User: Which surface of the target does this nanobody cover? The target is a coiled coil domain-containing protein from a Verrucomicrobiales bacterium.

Target sequence: MEKDKAVAQLHKKIDKASRKIDELRLQTHLAKADAKTAFDKRVKTLEEQRNKLRNDIHHFQRNTSDAWEDLAEGCNSSWKELRTSLRNALNEYRSE

Starting nanobody: QVQLQESGGGLVQAGGSLRLSCAASGRTDSIDIMGWFRQAPGKEREFVAAIYWNIGITKYVDSVKGRFTISRDNSKNTVYLEMNSLKPEDTAVYYCGAKGPGGGRRASSPGGYYWGQGTQVTVSS

A model of the two together, with the target as the first chain:
Amino acid sequence: MEKDKAVAQLHKKIDKASRKIDELRLQTHLAKADAKTAFDKRVKTLEEQRNKLRNDIHHFQRNTSDAWEDLAEGCNSSWKELRTSLRNALNEYRSE
Amino acid sequence: QVQLQESGGGLVQAGGSLRLSCAASGRTDSIDIMGWFRQAPGKEREFVAAIYWNIGITKYVDSVKGRFTISRDNSKNTVYLEMNSLKPEDTAVYYCGAKGPGGGRRASSPGGYYWGQGTQVTVSS
């Protein structure tokens, strides 16, 4: 596995997720008052998870040591968490 | 519970190629890592290759780098091991493995994997 390829793929994933989160943030302004607080909270959580993943990618990208596998696993877990949370948020938006 | 089914093993001459397949079924939504280990007679099961499922990053043991390629089917819970330039020392039973969140963080560690039944690869000189 080439580290540069892996980092490029992770940046692509986080960029795509970030665009969806930004779209959801804009859509909270269109939400009815009784749903707006729940959506604001969900979008804030997504933004925090996106920021965590961004930090994990940064640490993975800068690492040159034998601990490479632990950092790769961190990115693996953080992406799974963000992806799951984003999917759940999109479903909640549609069913309100 | 994850169930794994390997296929693609066989007898091949040195320098030849084989493609192993492993299909996962059951609780596949919990898979974090899938990979291949091998066990030669009288030896312990050793790491060959793995893929971090959610991000697609691959890891290989040094002795197979440049010869073996692990990949996944985009539409299925299936991994492949494309083995090229096979050597007699690659002869082993190849096991497919899958780890979920509770199985430990390192792909190269054998603990925490669910295992398939294994498929024999024999490389003759």
């Amino acid at each position: 596995m080439e580290k540069d390829k892996a980092v490029a793929q992770l940046h692509k994933k986080i960029d795509k997720a970030s665009r969806k989160i930004d779209e959801l943030r804009l859509q909270t302004h269109l939400a009815k008052a009784d749903a707006k607080t729940a959506f604001d909270k969900r979008v804030k959580t997504l933004e925090e998870q996106r920021n965590k993943l961004r930090n994990d990618i940064h640490h993975f990208q800068r690492n040159t040591s034998d601990a490479w596998e632990d950092l790769a696993e961190g990115c693996n877990s953080s992406w799974k968490e963000l992806r799951t949370s984003l999917r759940n948020a999109l479903n909640e938006y549609r069913s309100e | 519970q994850v169930q794994l089914q390997e296929s693609g093993g066989g007898l091949v001459q040195a320098g030849g190629s084989l493609r192993l397949s492993c299909a996962a079924s059951g609780r596949t939504d919990s898979i974090d890592i899938m990979g291949w280990f091998r066990q030669a007679p009288g030896k312990e099961r050793e790491f060959v290759a793995a893929i971090y499922w959610n991000i697609g990053i691959t890891k290989y043991v040094d002795s197979v780098k440049g010869r073996f390629t692990i990949s996944r089917d985009n539409s299925k819970n299936t991994v492949y091991l494309e083995m090229n330039s096979l050597k007699p020392e690659d002869t082993a039973v190849y096991y497919c493995g899958a780890k979920g969140p509770g199985g430990g963080r390192r792909a190269s560690s054998p603990g925490g994997y669910y295992w398939g039944q294994g498929t024999q690869v024999t490389v003759s000189s």

Expert: It covers a helical face centred on target residues W68 to R83, along with A6, L10 and F60. The site combines a hydrophobic patch, the acidic E69, D70 and E73, and the basic K80 and R83. The binder meets it with its three loops, CDR1, CDR2 and CDR3. Numbering runs sequentially along each chain, without an antibody scheme. All structures and outcomes here are computed, not measured.

User: In the first round, is the binder improved by I55L?

Expert: It appears not; predicted binding worsens greatly. The binder's I55, in CDR2, rests against target L10, C75, N76 and W79, with a backbone hydrogen bond to N76. With leucine, no reliable binding arrangement emerges. The two side chains are similarly hydrophobic, so where the chain branches probably matters.

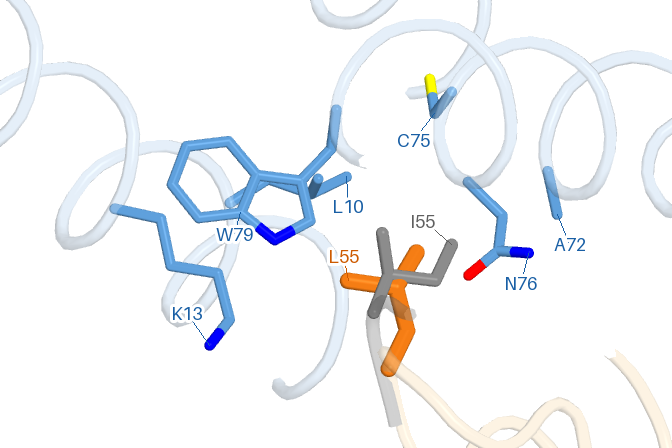
I55L, with the old side chain gray, the new one orange, and target L10, C75, N76 and W79 among the residues in blue. Here and below, any dashes link polar atoms that lie close in one sampled model; the description keeps to bonds found in a majority of the models.

User: Compared with the current lead, still the starting design, does Y52N improve binding?

Expert: No, predicted binding declines sharply. Y52 in CDR2 hydrogen-bonds to target E69 and lies across E69, A72, E73 and N76. The variant cannot be placed with confidence, perhaps because asparagine is too small to cover that stretch of helix.

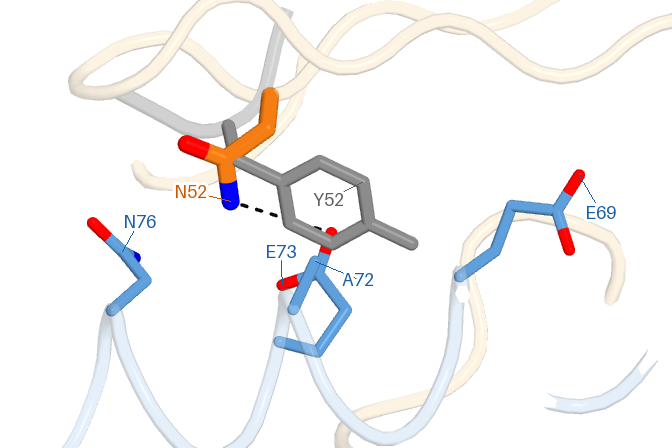
Y52N beside target E69, A72, E73 and N76.

User: Does the N54M variant lose affinity?

Expert: No, predicted affinity is preserved, though the swap is not kept. N54 in CDR2 hydrogen-bonds to target N76, W79 and R83. Methionine retains only the backbone bond to N76, but adds packing against W79, while the binder's I55 shifts from target W79 to A72. Nonpolar contact may offset the lost bonds.

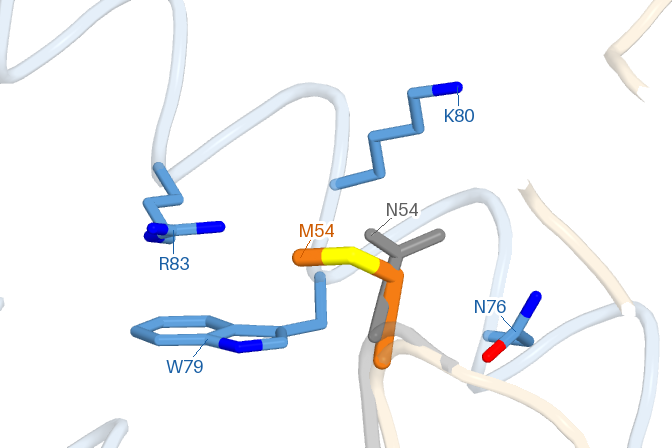
N54M with target N76, W79, K80 and R83.

User: Is the A107S variant a weaker or stronger partner?

Expert: Much weaker, by prediction. A107 in CDR3 makes a backbone hydrogen bond to target E69, and the serine version finds no dependable fit. Serine has the same backbone, so the added hydroxyl may crowd or reshape the loop.

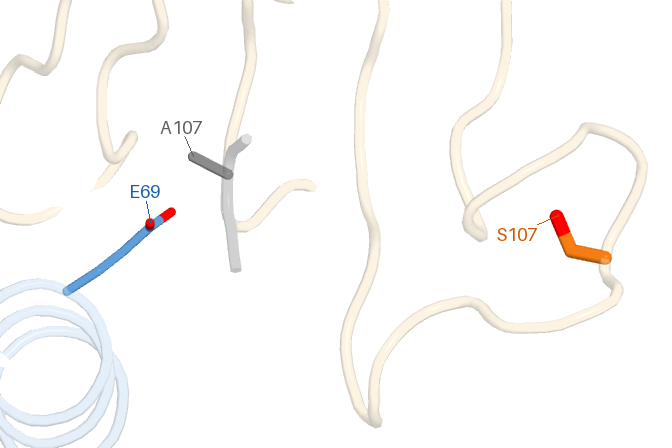
A107S laid onto the earlier design's pose, beside target E69.

User: Is the binder improved by Y52D?

Expert: It appears not; modelled binding is far worse. The ring that spans target E69 to N76 is gone, and the binder's placement becomes uncertain. Aspartate may also repel target E69 and E73, but neutral asparagine fares badly too, which points to the missing ring.

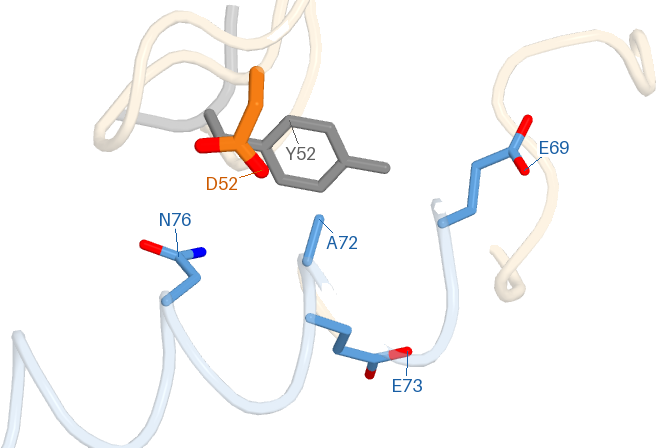
Y52D facing target E69, A72, E73 and N76.

User: Against the current lead, does A107R bind better?

Expert: No, computed binding falls steeply, and no trustworthy complex shows the backbone bond to target E69. A positive charge looks attractive beside glutamate, but the serine and arginine results together suggest little tolerance for anything larger than alanine.

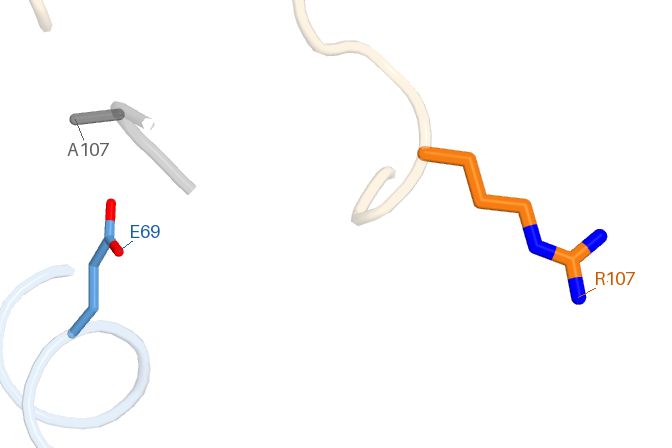
A107R superimposed on the earlier design's pose, with target E69.

User: Does D29E cost any affinity?

Expert: No, expected affinity holds about level. D29 in CDR1 only grazes target K80, whereas glutamate makes a backbone hydrogen bond to it. That brings no clear benefit, so aspartate stays.

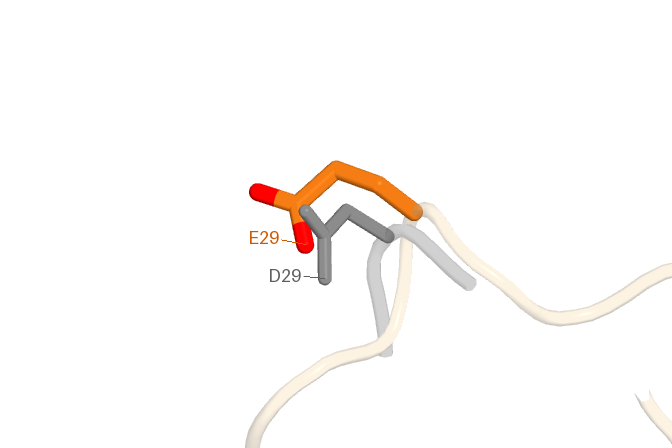
D29E, with no target residue close enough to be drawn.

User: Does P101E make a weaker or stronger partner?

Expert: Apparently neither, in the predictions. P101 in CDR3 just brushes target K80. Glutamate forms a salt bridge with that lysine, and the binder's D29 gains a backbone bond to it. The bridge may only repay the cost of drawing its charges away from water. The swap is set aside.

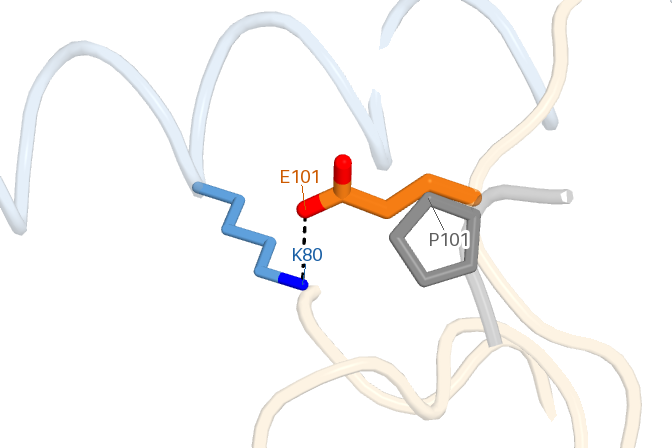
P101E next to target K80.

User: Is the binder improved by K59R?

Expert: It appears not; predicted binding hardly changes. K59 in CDR2 leans on target E69. Arginine keeps that contact, adds a salt bridge to E69 and reaches target W68. Either long, positive side chain seems to suit the spot, and lysine remains.

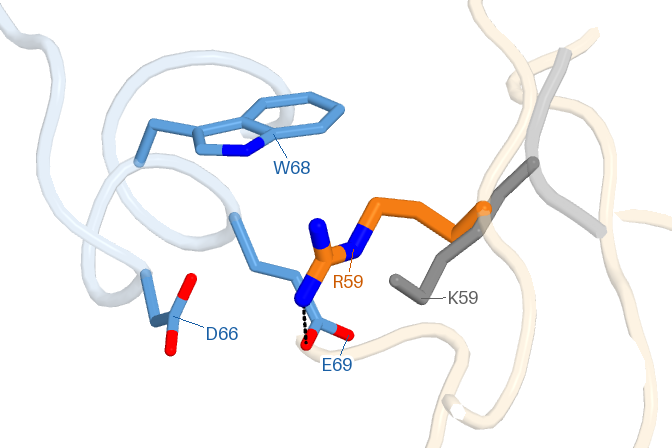
K59R near target D66, W68 and E69.

User: Does I55F improve on the current lead?

Expert: No, modelled binding declines drastically. Isoleucine's fit among target L10, C75 and W79 gives way to an unresolved binding position. The rigid ring is probably the wrong shape, and as with leucine, hydrophobicity alone seems insufficient.

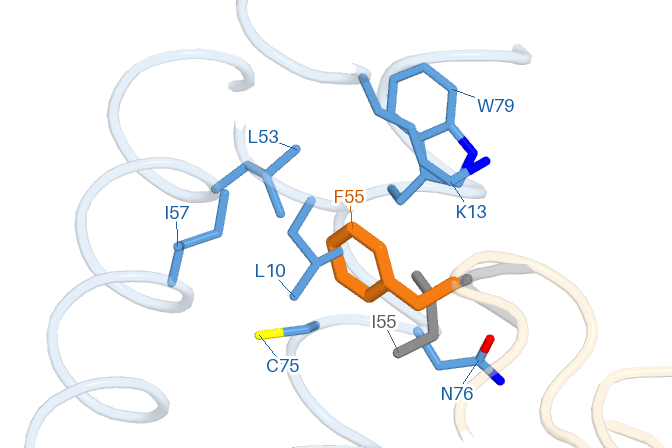
I55F laid onto the earlier design's pose, among target residues including L10, C75, N76 and W79.

User: Does the R106F variant lose affinity?

Expert: Yes, it is predicted to. R106 in CDR3 forms salt bridges with target E69 and D70. Phenylalanine has no charge to offer these acids, which may explain why the variant has no convincing placement.

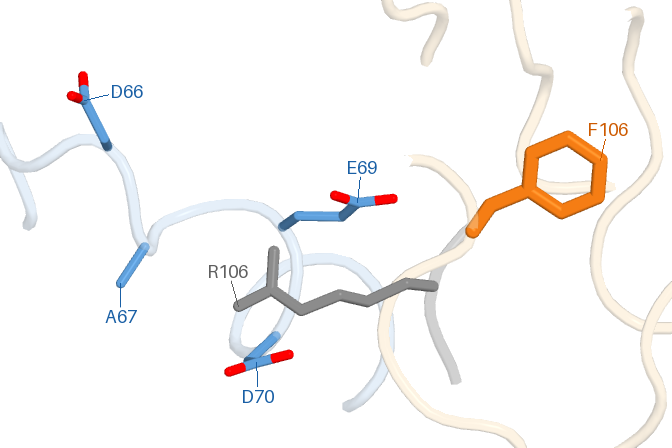
R106F with target D66, A67, E69 and D70.

User: Is the S108R variant a weaker or stronger partner?

Expert: Weaker, the prediction suggests. S108 in CDR3 hydrogen-bonds to target E69 through both backbone and side chain. With arginine the complex is poorly defined. A short hydroxyl probably serves this close approach better than a long, charged chain.

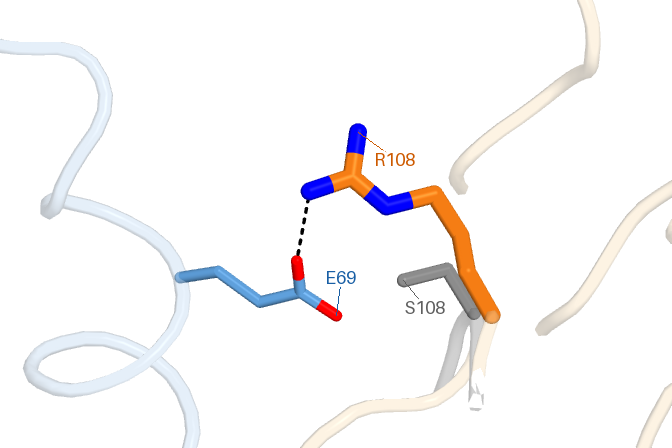
S108R beside target E69.

User: Is the binder improved by S109D?

Expert: It appears so; predicted binding is better, and this becomes the current lead. Neither serine nor aspartate at this CDR3 position touches the target consistently. Elsewhere, binder D29 gains a backbone hydrogen bond to target K80, and binder K59 a salt bridge to target E69. The effect may be indirect, but similar contacts bring no gain in earlier rounds, so they do not settle the cause.

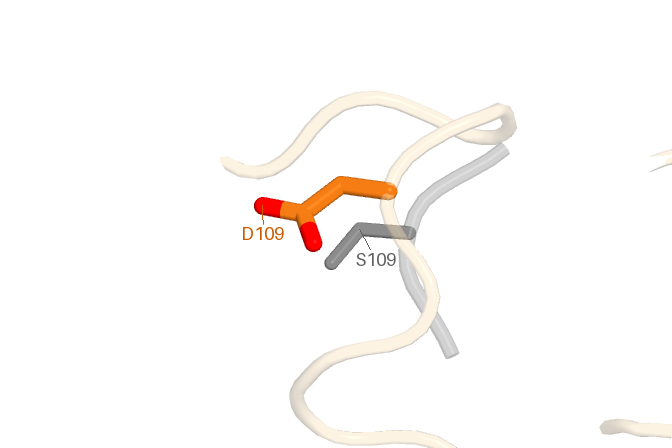
S109D, with no target residue near enough to show.

User: Compared with this new lead, does I55T improve binding?

Expert: No, computed binding declines. Threonine still touches target L10, N76 and W79 but loses C75. The newly gained bonds of binder D29 and K59 disappear, as does a hydrogen bond from binder N54 to target N76, although binder I57 and T58 pick up packing on target A72 and M1, respectively. Threonine branches like isoleucine but is probably too small and polar for this patch.

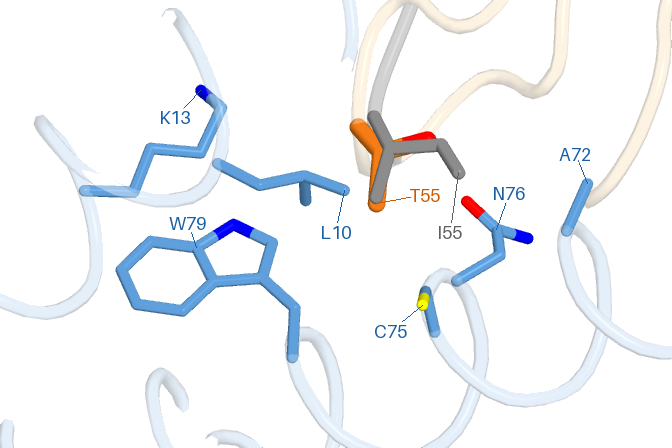
I55T among target L10, A72, C75, N76 and W79.

User: Does the T58K variant lose affinity?

Expert: Yes, modelled affinity drops. T58 in CDR2 hydrogen-bonds to the backbone of target M1, while lysine merely skims target E2 and W68. Trading a defined bond for loose contact is the likely cost.

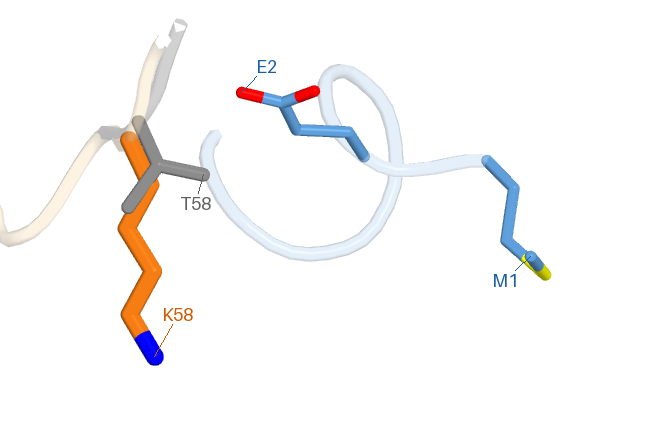
T58K near target M1 and E2.

User: Does I57V make the binder a weaker or stronger partner?

Expert: Stronger, it appears from the prediction, so the current lead is now I57V+S109D. Like isoleucine, valine at this CDR2 position sits against target A6, F60 and W68. Around it, binder Y52 reaches target W68, binder I55 reaches target A72, and binder G56 bonds backbone to backbone with target M1, though binder K59 loses its salt bridge. The smaller side chain may let the loop settle closer.

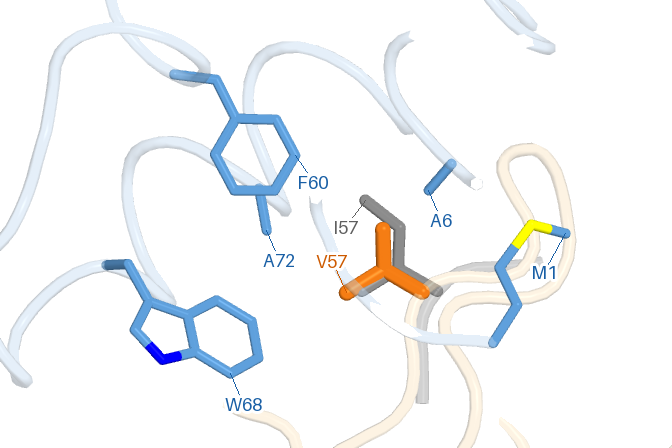
I57V with target M1, A6, F60, W68 and A72.

User: Is that binder improved by D32S?

Expert: It appears so; expected binding improves, and the swap joins the current lead. D32 in CDR1 has a salt bridge with target K80 but also lies near the negative target E73. Serine gives up the bridge, removes the like-charge pairing and keeps the backbone bond to target N76. Binder N54 loses a hydrogen bond to that asparagine, and binder V57 loses contact with target F60. Relief of repulsion plausibly outweighs these losses.

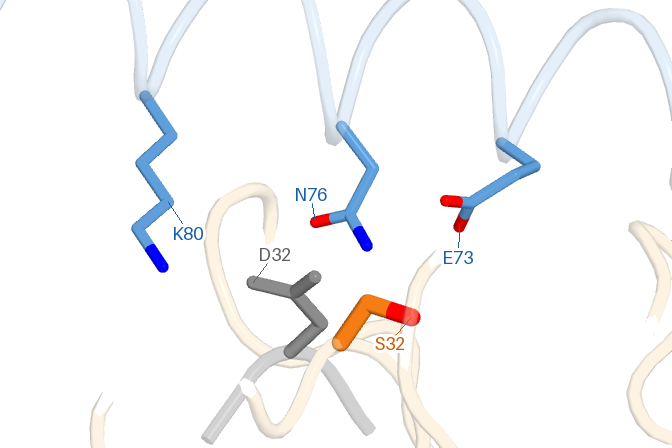
D32S beside target E73, N76 and K80.

User: Relative to the current lead, does D29Y bind better?

Expert: No, predicted binding is on a par, and the swap is not kept. Tyrosine preserves the backbone bond to target K80, and binder V57 regains target F60. A contact made through the backbone may explain why aspartate, glutamate and tyrosine all serve.

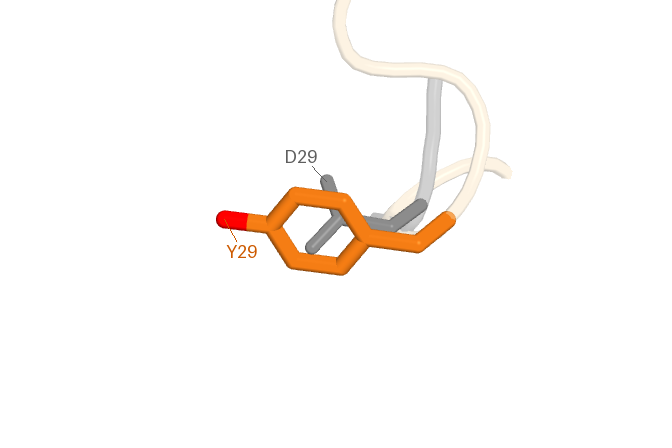
D29Y, with no target residue within drawing range.

User: Does the R105S variant lose affinity?

Expert: No, computed affinity is about the same, and the current lead stands. R105 in CDR3 hydrogen-bonds to the backbone of target D70 and rests against D70 and E73. Serine touches the same residues and also bonds to D70, so the positive charge seems dispensable here.

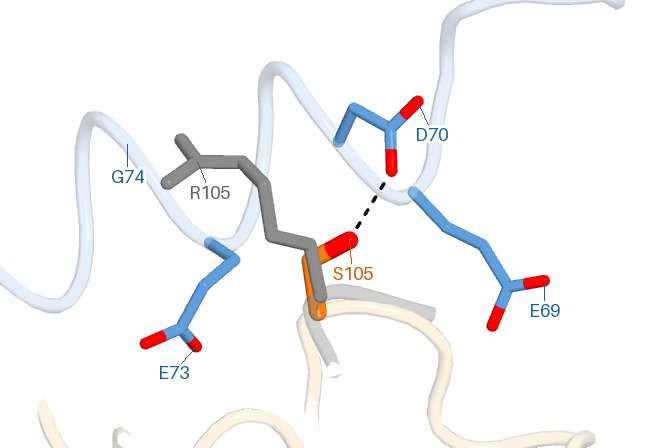
R105S with target E69, D70, E73 and G74.

User: Which design is best overall, and what does this target want from a binder?

Expert: The best is D32S+I57V+S109D, predicted to bind far better than the start, with a confidently modelled interface.

Final sequence: QVQLQESGGGLVQAGGSLRLSCAASGRTDSISIMGWFRQAPGKEREFVAAIYWNIGVTKYVDSVKGRFTISRDNSKNTVYLEMNSLKPEDTAVYYCGAKGPGGGRRASDPGGYYWGQGTQVTVSS

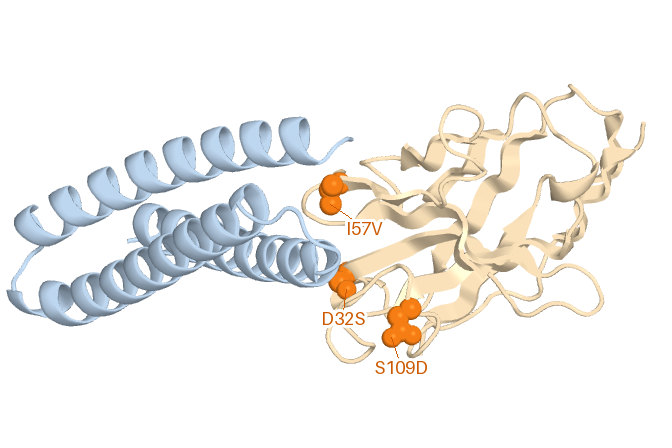
The whole final complex, with the target pale blue, the binder pale orange and the side chains changed by D32S+I57V+S109D as orange spheres.

The predictions favor an interface carried by CDR2 and CDR3. In the binder's CDR2, they prefer tyrosine at 52 to span the helix, isoleucine at 55 for the hydrophobic patch, compact valine at 57, and threonine at 58 to bond with the target's first residue. In CDR3, they favor arginine at 106, alanine at 107 and serine at 108 around target E69 and D70, plus aspartate at 109, which seems to act indirectly. In CDR1, neutral serine at 32 is preferred to an acid near target E73.

Binder positions 29, 54, 59, 101 and 105 tolerate the swaps tried, and an added salt bridge is no guarantee of a predicted gain. The changes to avoid are removing the ring at 52, altering the shape at 55, putting lysine at 58, replacing the charge at 106 with an aromatic ring, and enlarging 107 or 108.